# Designing a minibinder for ATP synthase subunit delta

The target, ATP synthase subunit delta from Prochlorococcus: MPLLNSVTTPYAEALLQVVNENDQTEEMVNEVKQLLTLINDAPELEKTLSSPVLETETKRKIIIEIFSDRINSSLLNFLKLLADRQRIGIVTSILNRFLEIHRENSNIALATVTSAVELTDDQKGLITKKIINIAGTEKLELVTKIDPSLIGGFVASVGSKVIDASLASQIRKLGLSLSK

The starting binder, 74 residues long: MSAEEIERLRREISALQSEIVKAREAYVESVKEKPPGGGPPDPEPPPILDALIRLLKRLAALFMALRRAEAEAQ

Computed backbone of the complex, before any changes:
């Protein structure tokens, strides 16, 4: 992590500078999130771009062919730069770092909420209000995950804080109470 | 409509990822047969690379369609 941050931060800051100069930060944030989702869902694409056997020109061609009609030119040019610098293999880390810096600059907390079943929009709203009060930020970005082993309820994490409101935890607490 | 569409897309994605593994392996083998620094660069990309790229473009399109179908089901 520390060595990776020393490499990812300069690239993430360069991308932030480009979008701030063009007043396109929110558009870029949304496109970066969509790109990260695609890469995470498509491991064969990431494995192909990360392959050391493929030449830089091959990686550039793949990037252009797949993304030229899906992302804005600033993000496309950034991906081509990463290929030229032999950094496309850590693109996920670079883009996540970009989002981290953006959230810090905008006073946005990142919360991950894991629930047993998919949360409704009303439930997300209630959880957001609780987490904003705890985090003390102006805004919250909510990332949801499903884990049926929770049985019910949710577990939220914000920075170093964890809120465990799962039914599995409540059953465990009752078991400890009954055992003395 | 939406549950059947999601399952159909997932099956297509699974089959396509298997094809991509084979296409990437074929491309890697074709590159090993051409030592670096040989003659002038090929003026046209090899058909194996074009096939791999076509499969990767299809994969990206299928995942976007899957995400759209999942959003509509909610």
């Amino acid at each position: 992590m520390p060595l990776l941050n020393s490499v990812t931060t300069p690239y993430a800051e360069a991308l932030l500078q480009v979008v701030n100069e063009n007043d396109q930060t929110e558009e870029m944030v949304n496109e970066v999130k969509q790109l990260l989702t695609l890469i995470n869902d498509a491991p064969e694409l990431e494995k192909t771009l990360s392959s050391p056997v493929l030449e830089t020109e091959t990686k550039r061609k793949i990037i252009i062919e797949i993304f030229s009609d899906r992302i804005n030119s600033s993000l496309l040019n950034f991906l081509k730069l990463l290929a030229d610098r032999q950094r496309i293999g850590i693109v996920t880390s670079i883009l996540n770092r970009f989002l981290e810096i953006h959230r810090e600059n905008s006073n946005i907390a990142l919360a991950t909420v894991t629930s047993a079943v998919e949360l409704t929009d009303d439930q997300k709203g209630l959880i957001t209000k609780k987490i904003i009060n705890i985090a003390g930020t102006e805004k919250l970005e909510l990332v949801t995950k499903i884990d049926p082993s929770l049985i019910g309820g949710f577990v939220a994490s914000v920075g170093s804080k964890v809120i465990d409101a799962s039914l599995a935890s409540q059953i465990r607490k009752l078991g400890l109470s009954l055992s003395k | 409509m939406s549950a059947e569409e999601i399952e159909r897309l997932r099956r297509e994605i699974s089959a396509l990822q298997s094809e991509i593994v084979k296409a990437r392996e074929a491309y890697v083998e074709s590159v090993k047969e051409k030592p670096p620094g040989g003659g002038p660069p090929d003026p046209e990309p090899p058909p194996i690379l074009d096939a791999l790229i076509r499969l990767l473009k299809r994969l990206a399109a299928l995942f976007m369609a899957l995400r759209r179908a999942e959003a509509e089901a909610q």

The binder's two helices meet a mostly helical site on the target. It includes nonpolar side chains (Leu38, Ala42, Leu45, Val53, Leu54, Ile62, Ile66), polar ones (Thr48, Thr58) and charged ones (Asp41, Glu44, Lys61, Glu65, Arg70).

Every verdict on binding comes from computation, as does every structure; nothing is measured. Each mutant is made from the best design so far, called the reference, and compared with it.

## 1. V31I and L56E

What happens when the binder takes V31I and L56E together? The pair is predicted to be damaging, and the starting design remains the reference.

Binder Val31, in the first helix, touches target Val53. Binder Leu56, in the second, rests against target Leu45, Thr48 and Ile66. The mutant cannot be placed reliably on the target. Burying a charge among largely nonpolar neighbours is a plausible cause, but the two mutations are not separated.

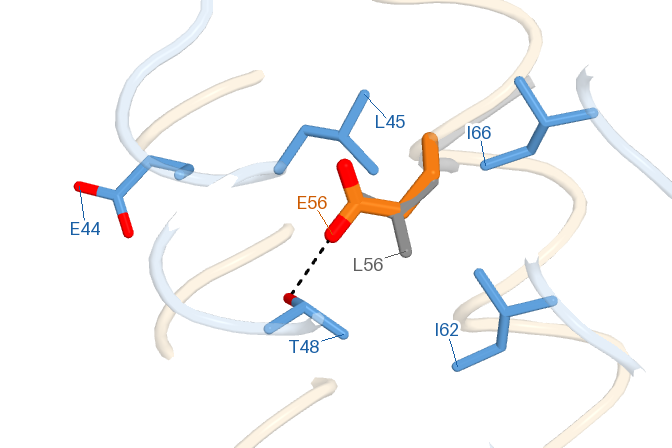
L56E near target Glu44, Leu45, Thr48, Ile62 and Ile66, with the old side chain gray, the new one orange and target residues blue. Dashes in these pictures mark polar contacts in a single prediction; the description keeps to bonds found in a majority of the models.

## 2. I53S and A61V

How does the binder fare with I53S and A61V? It scores level with the reference, and neither mutation is kept.

Binder Ile53, in the second helix, lies against target Lys61, Ile62 and Glu65; the smaller serine reaches only Glu65. Binder residue 61 just grazes target Arg70 as either alanine or valine. Elsewhere, binder Leu52 gains target Thr48, while binder Ile20 and Val31 lose their contacts. A large side chain at 53 seems dispensable in this combination.

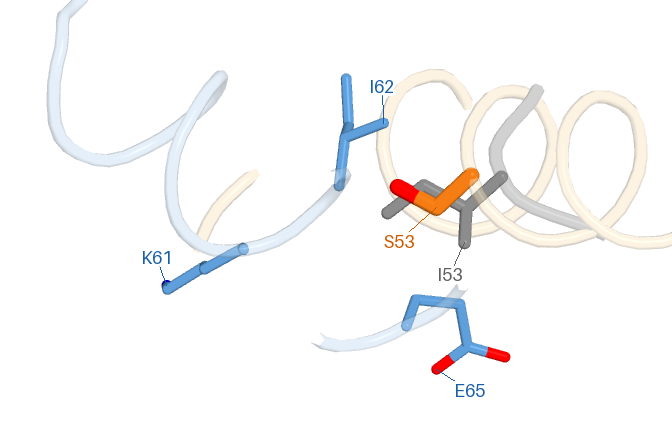
I53S with target Lys61, Ile62 and Glu65.

## 3. A60N

What does A60N do? Predicted affinity is lower, so the mutation is dropped.

Binder Ala60, in the second helix, sits against target Leu38. With asparagine, no dependable complex emerges. A larger, polar amide probably fits poorly where a methyl group meets a leucine.

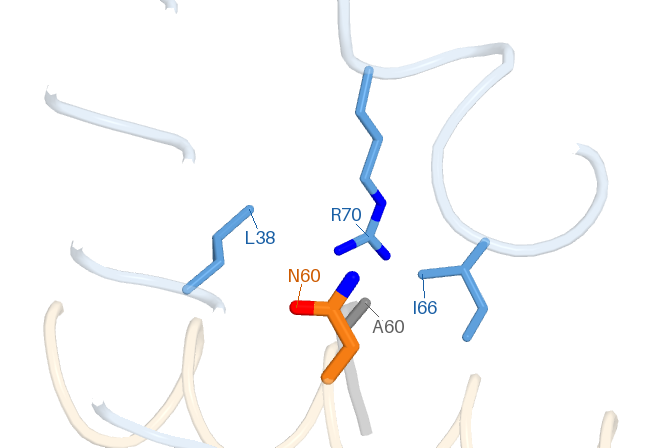
A60N with target Leu38, Ile66 and Arg70.

## 4. L59Y

And L59Y? This mutant is expected to be a much stronger binder and becomes the reference.

Binder Leu59, in the second helix, contacts only target Ala42. Tyrosine keeps that contact, extends to Glu44 and Leu45, and hydrogen-bonds to the Glu44 backbone. Binder Leu56 also gains target Ile62, though binder Val31 loses target Val53. A broad ring tipped with a hydroxyl appears to suit a spot offering both packing surface and a backbone partner.

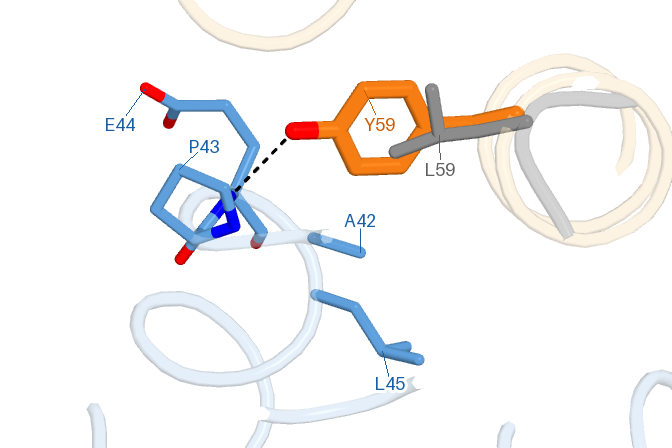
L59Y with target Ala42, Pro43, Glu44 and Leu45.

## 5. A15D and M64I

What comes of adding A15D and M64I? The pair is predicted to be advantageous, and both mutations join Tyr59 in the new reference.

Binder residue 15, in the first helix, has no lasting target contact before or after. In the second helix, Ile64 leans on target Arg70 as methionine did. These contacts do not explain the gain, and neither mutation can be credited alone.

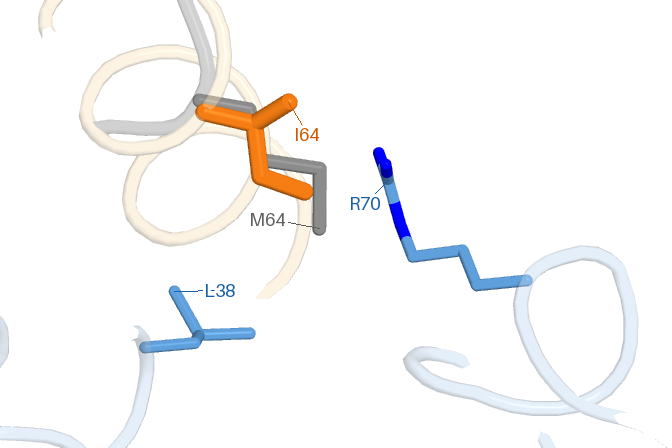
M64I with target Leu38 and Arg70.

## 6. K57R

Does K57R change the prediction? Hardly: it is predicted to be tolerated, and the reference stays.

Binder Lys57, in the second helix, lies along target Glu65 and Ile66. Arginine exchanges that packing for a hydrogen bond to the Glu65 backbone and a salt bridge with target Asp69. The gains and losses may simply cancel.

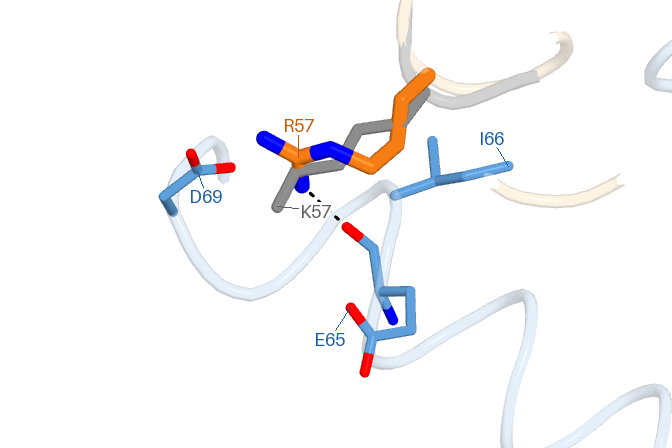
K57R with target Glu65, Ile66 and Asp69.

## 7. K32R and K57R

What if K32R accompanies K57R? Predicted affinity is essentially unchanged, and neither is adopted.

Binder residue 32, in the first helix, makes no steady contact with the target either way. Here Arg57 rests on target Glu65 and Ile66, as lysine does, so its salt bridge is not a consistent feature of the models.

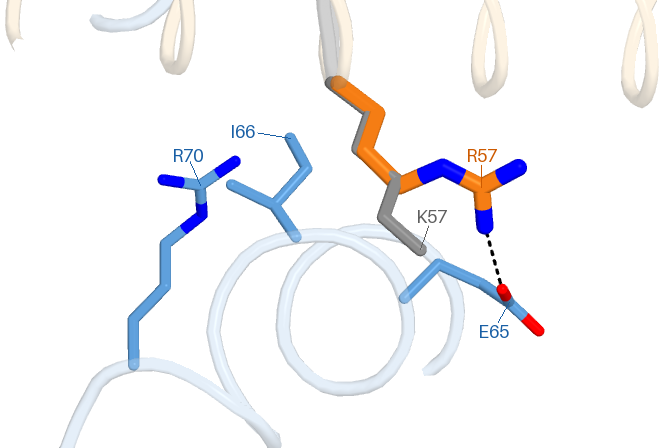
K57R with target Glu65, Ile66 and Arg70.

## 8. P35R

How does P35R compare? It scores about even with the reference and is not retained.

Binder residue 35 lies in the loop between the helices. Neither proline nor arginine holds a target contact, which probably explains why such different side chains perform alike.

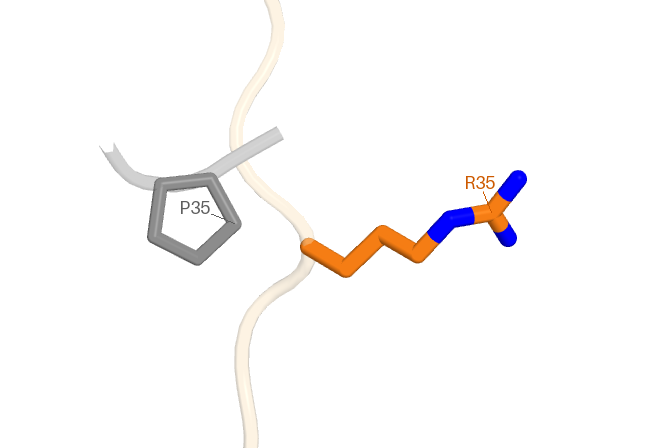
P35R, with the old binder overlaid on the new pose and no target residue near enough to draw.

## 9. Q17M and K57R

What is the effect of Q17M with K57R? The mutant is expected to be a weaker binder, so the reference holds.

In the binder's first helix, Met17 touches target Glu44 as glutamine did. Arg57 again bonds to the target's Glu65 backbone and Asp69, but also approaches the like charge of Arg70. Since K57R alone is neutral, suspicion falls on losing a polar amide beside Glu44, although repulsion from Arg70 may contribute.

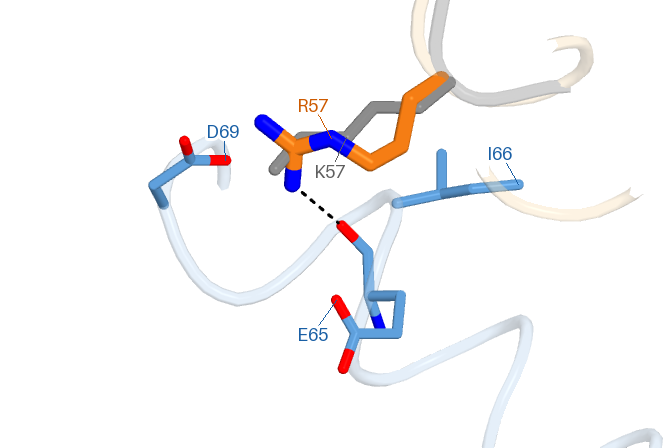
K57R with target Glu65, Ile66 and Asp69.

## 10. Y59R

Where does Y59R leave the design? It scores far below the reference and is discarded.

Binder Tyr59 covers target Ala42, Glu44 and Leu45 and bonds to the Glu44 backbone. The arginine mutant has no trustworthy pose. Despite acidic target residues nearby, a flexible, charged side chain apparently cannot replace the ring's packing.

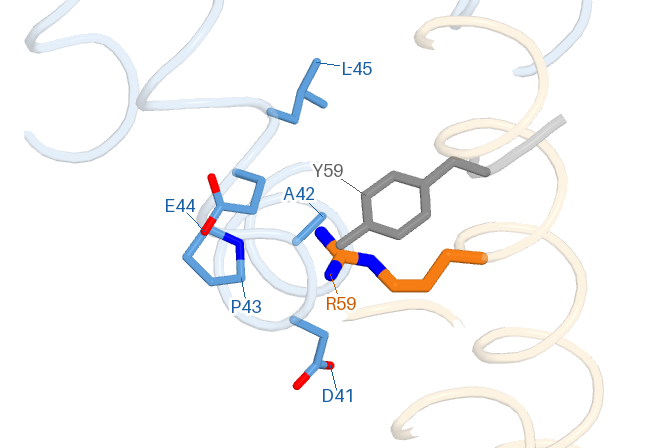
Y59R with target Asp41, Ala42, Pro43, Glu44 and Leu45.

## 11. L56V and Y59T

How do L56V and Y59T perform together? Predicted affinity is much lower, and both are rejected.

In the reference, binder Leu56 and Tyr59 both meet target Leu45 and together span from Ala42 to Ile66. The mutant's placement is uncertain. Two shorter, beta-branched side chains may underfill this surface and favor the helix less, but their separate effects are unknown.

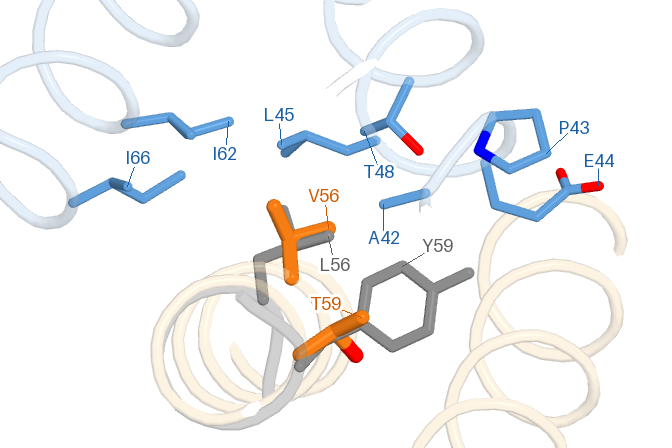
L56V and Y59T with target Ala42, Pro43, Glu44, Leu45, Thr48, Ile62 and Ile66.

## 12. L56S

What about L56S alone? It is predicted to be damaging, and leucine stays.

Binder Leu56 nestles among target Leu45, Thr48, Ile62 and Ile66, which serine only brushes. Binder Tyr27 and Leu49 also lose target Thr58. New contacts, from binder Tyr27 to target Val53 and binder Leu52 to target Thr48 and Leu54, do not compensate. This single mutation suggests that the hollow needs nonpolar bulk.

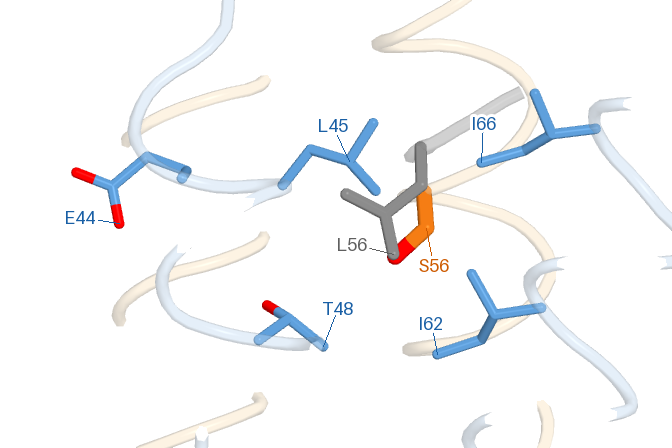
L56S with target Glu44, Leu45, Thr48, Ile62 and Ile66.

## 13. I20R and Y59F

What follows from I20R with Y59F? The mutant scores below the reference and is set aside.

Binder Ile20, in the first helix, touches target Glu44. Arginine adds a salt bridge there, contact with Ala42 and a hydrogen bond to the Asp41 backbone. However, the binder shifts. Phe59 meets target Leu38, Asp41 and Ala42 and lacks tyrosine's hydrogen bond, while binder Arg24 loses its salt bridge and backbone bond to Glu44. The missing hydroxyl, competition between the arginines, or both could be responsible.

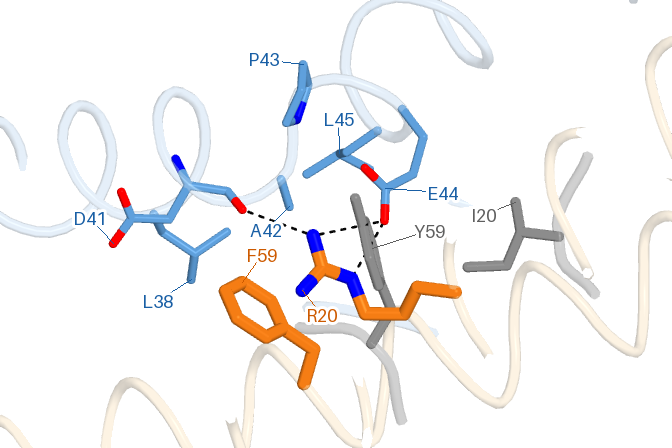
Y59F and I20R with target Leu38, Asp41, Ala42, Pro43, Glu44 and Leu45.

## 14. K32R and A61D

Do K32R and A61D make a difference? They are predicted to be tolerated, with no clear gain, so the reference stands.

Binder residue 32 still has no stable partner. Binder Asp61 forms a salt bridge with target Arg70, which alanine scarcely reaches, and binder Lys57 pairs with target Asp69. Such peripheral charge pairs may add little because water competes for them.

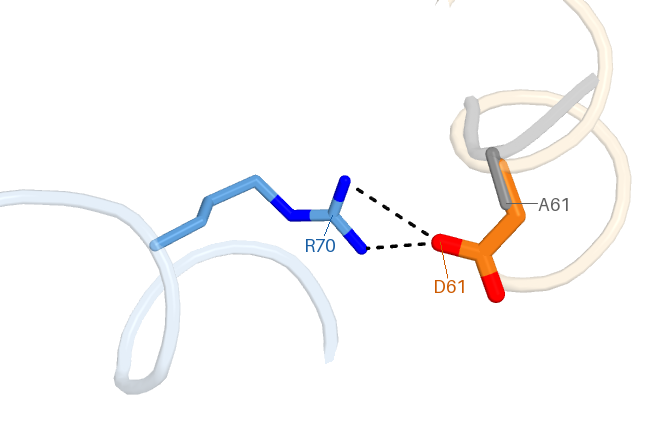
A61D with target Arg70.

## 15. R24E and L56F

How does R24E with L56F turn out? This mutant is expected to be a far weaker binder and is not kept.

Binder Arg24, in the first helix, forms a salt bridge with target Glu44 and hydrogen-bonds to its backbone and to Thr48. Glutamate would probably repel Glu44, and phenylalanine could crowd the hollow that binder Leu56 fills. With no reliable model of the complex, either may be at fault.

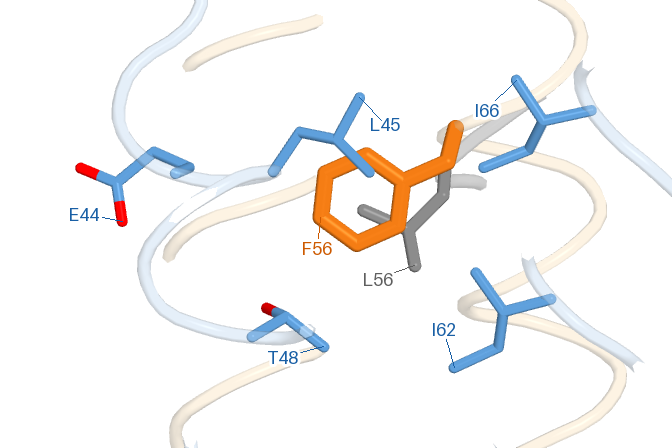
L56F with target Glu44, Leu45, Thr48, Ile62 and Ile66.

## 16. Y27I and L56A

What do Y27I and L56A bring? Predicted affinity is lower, leaving the reference unchanged.

Binder Tyr27, in the first helix, contacts target Leu54 and Thr58 and hydrogen-bonds to the latter; isoleucine keeps only Leu54. Binder Ala56 merely skims target Leu45, Ile62 and Ile66. Binder Leu52 and Ile53 pick up contacts, while Leu49 loses target Thr58. The result echoes L56S, though Y27I may share the blame.

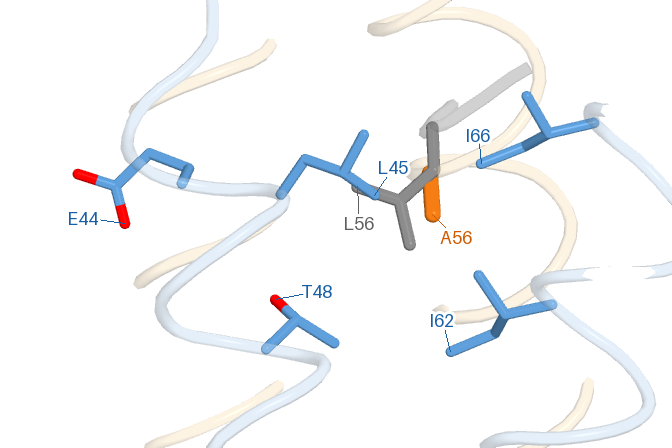
L56A with target Glu44, Leu45, Thr48, Ile62 and Ile66.

## What this target wants from a binder

The best design is mutant 5, carrying A15D, L59Y and M64I. It scores far above the start, and its interface is modelled with confidence.

Its sequence: MSAEEIERLRREISDLQSEIVKAREAYVESVKEKPPGGGPPDPEPPPILDALIRLLKRYAALFIALRRAEAEAQ

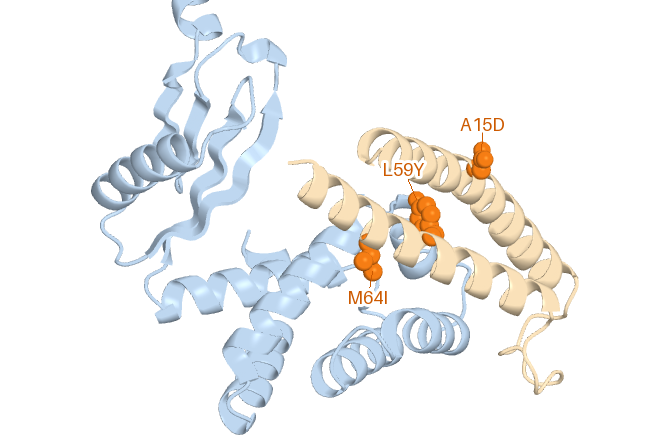
The final complex, with the target pale blue, the binder pale orange and side chains changed from the start as orange spheres.

The predictions favor a core on the binder's second helix: leucine at 56 among target Leu45, Thr48, Ile62 and Ile66; tyrosine at 59, packing over target Ala42 and Leu45 and bonding to the Glu44 backbone; and a small alanine at 60 against target Leu38.

They also support keeping binder Gln17 and Arg24 beside target Glu44, and Tyr27 at target Thr58, although these change only in double mutants. Binder Asp15 and Ile64 help as a pair. Binder positions 32, 35, 53, 57 and 61 accept the substitutions tried, and extra salt bridges from 57 or 61 bring no predicted gain.

The changes to avoid, on these predictions, are shrinking binder residue 56, replacing Tyr59 with arginine and putting asparagine at 60. Acidic residues at 24 or 56 also look risky.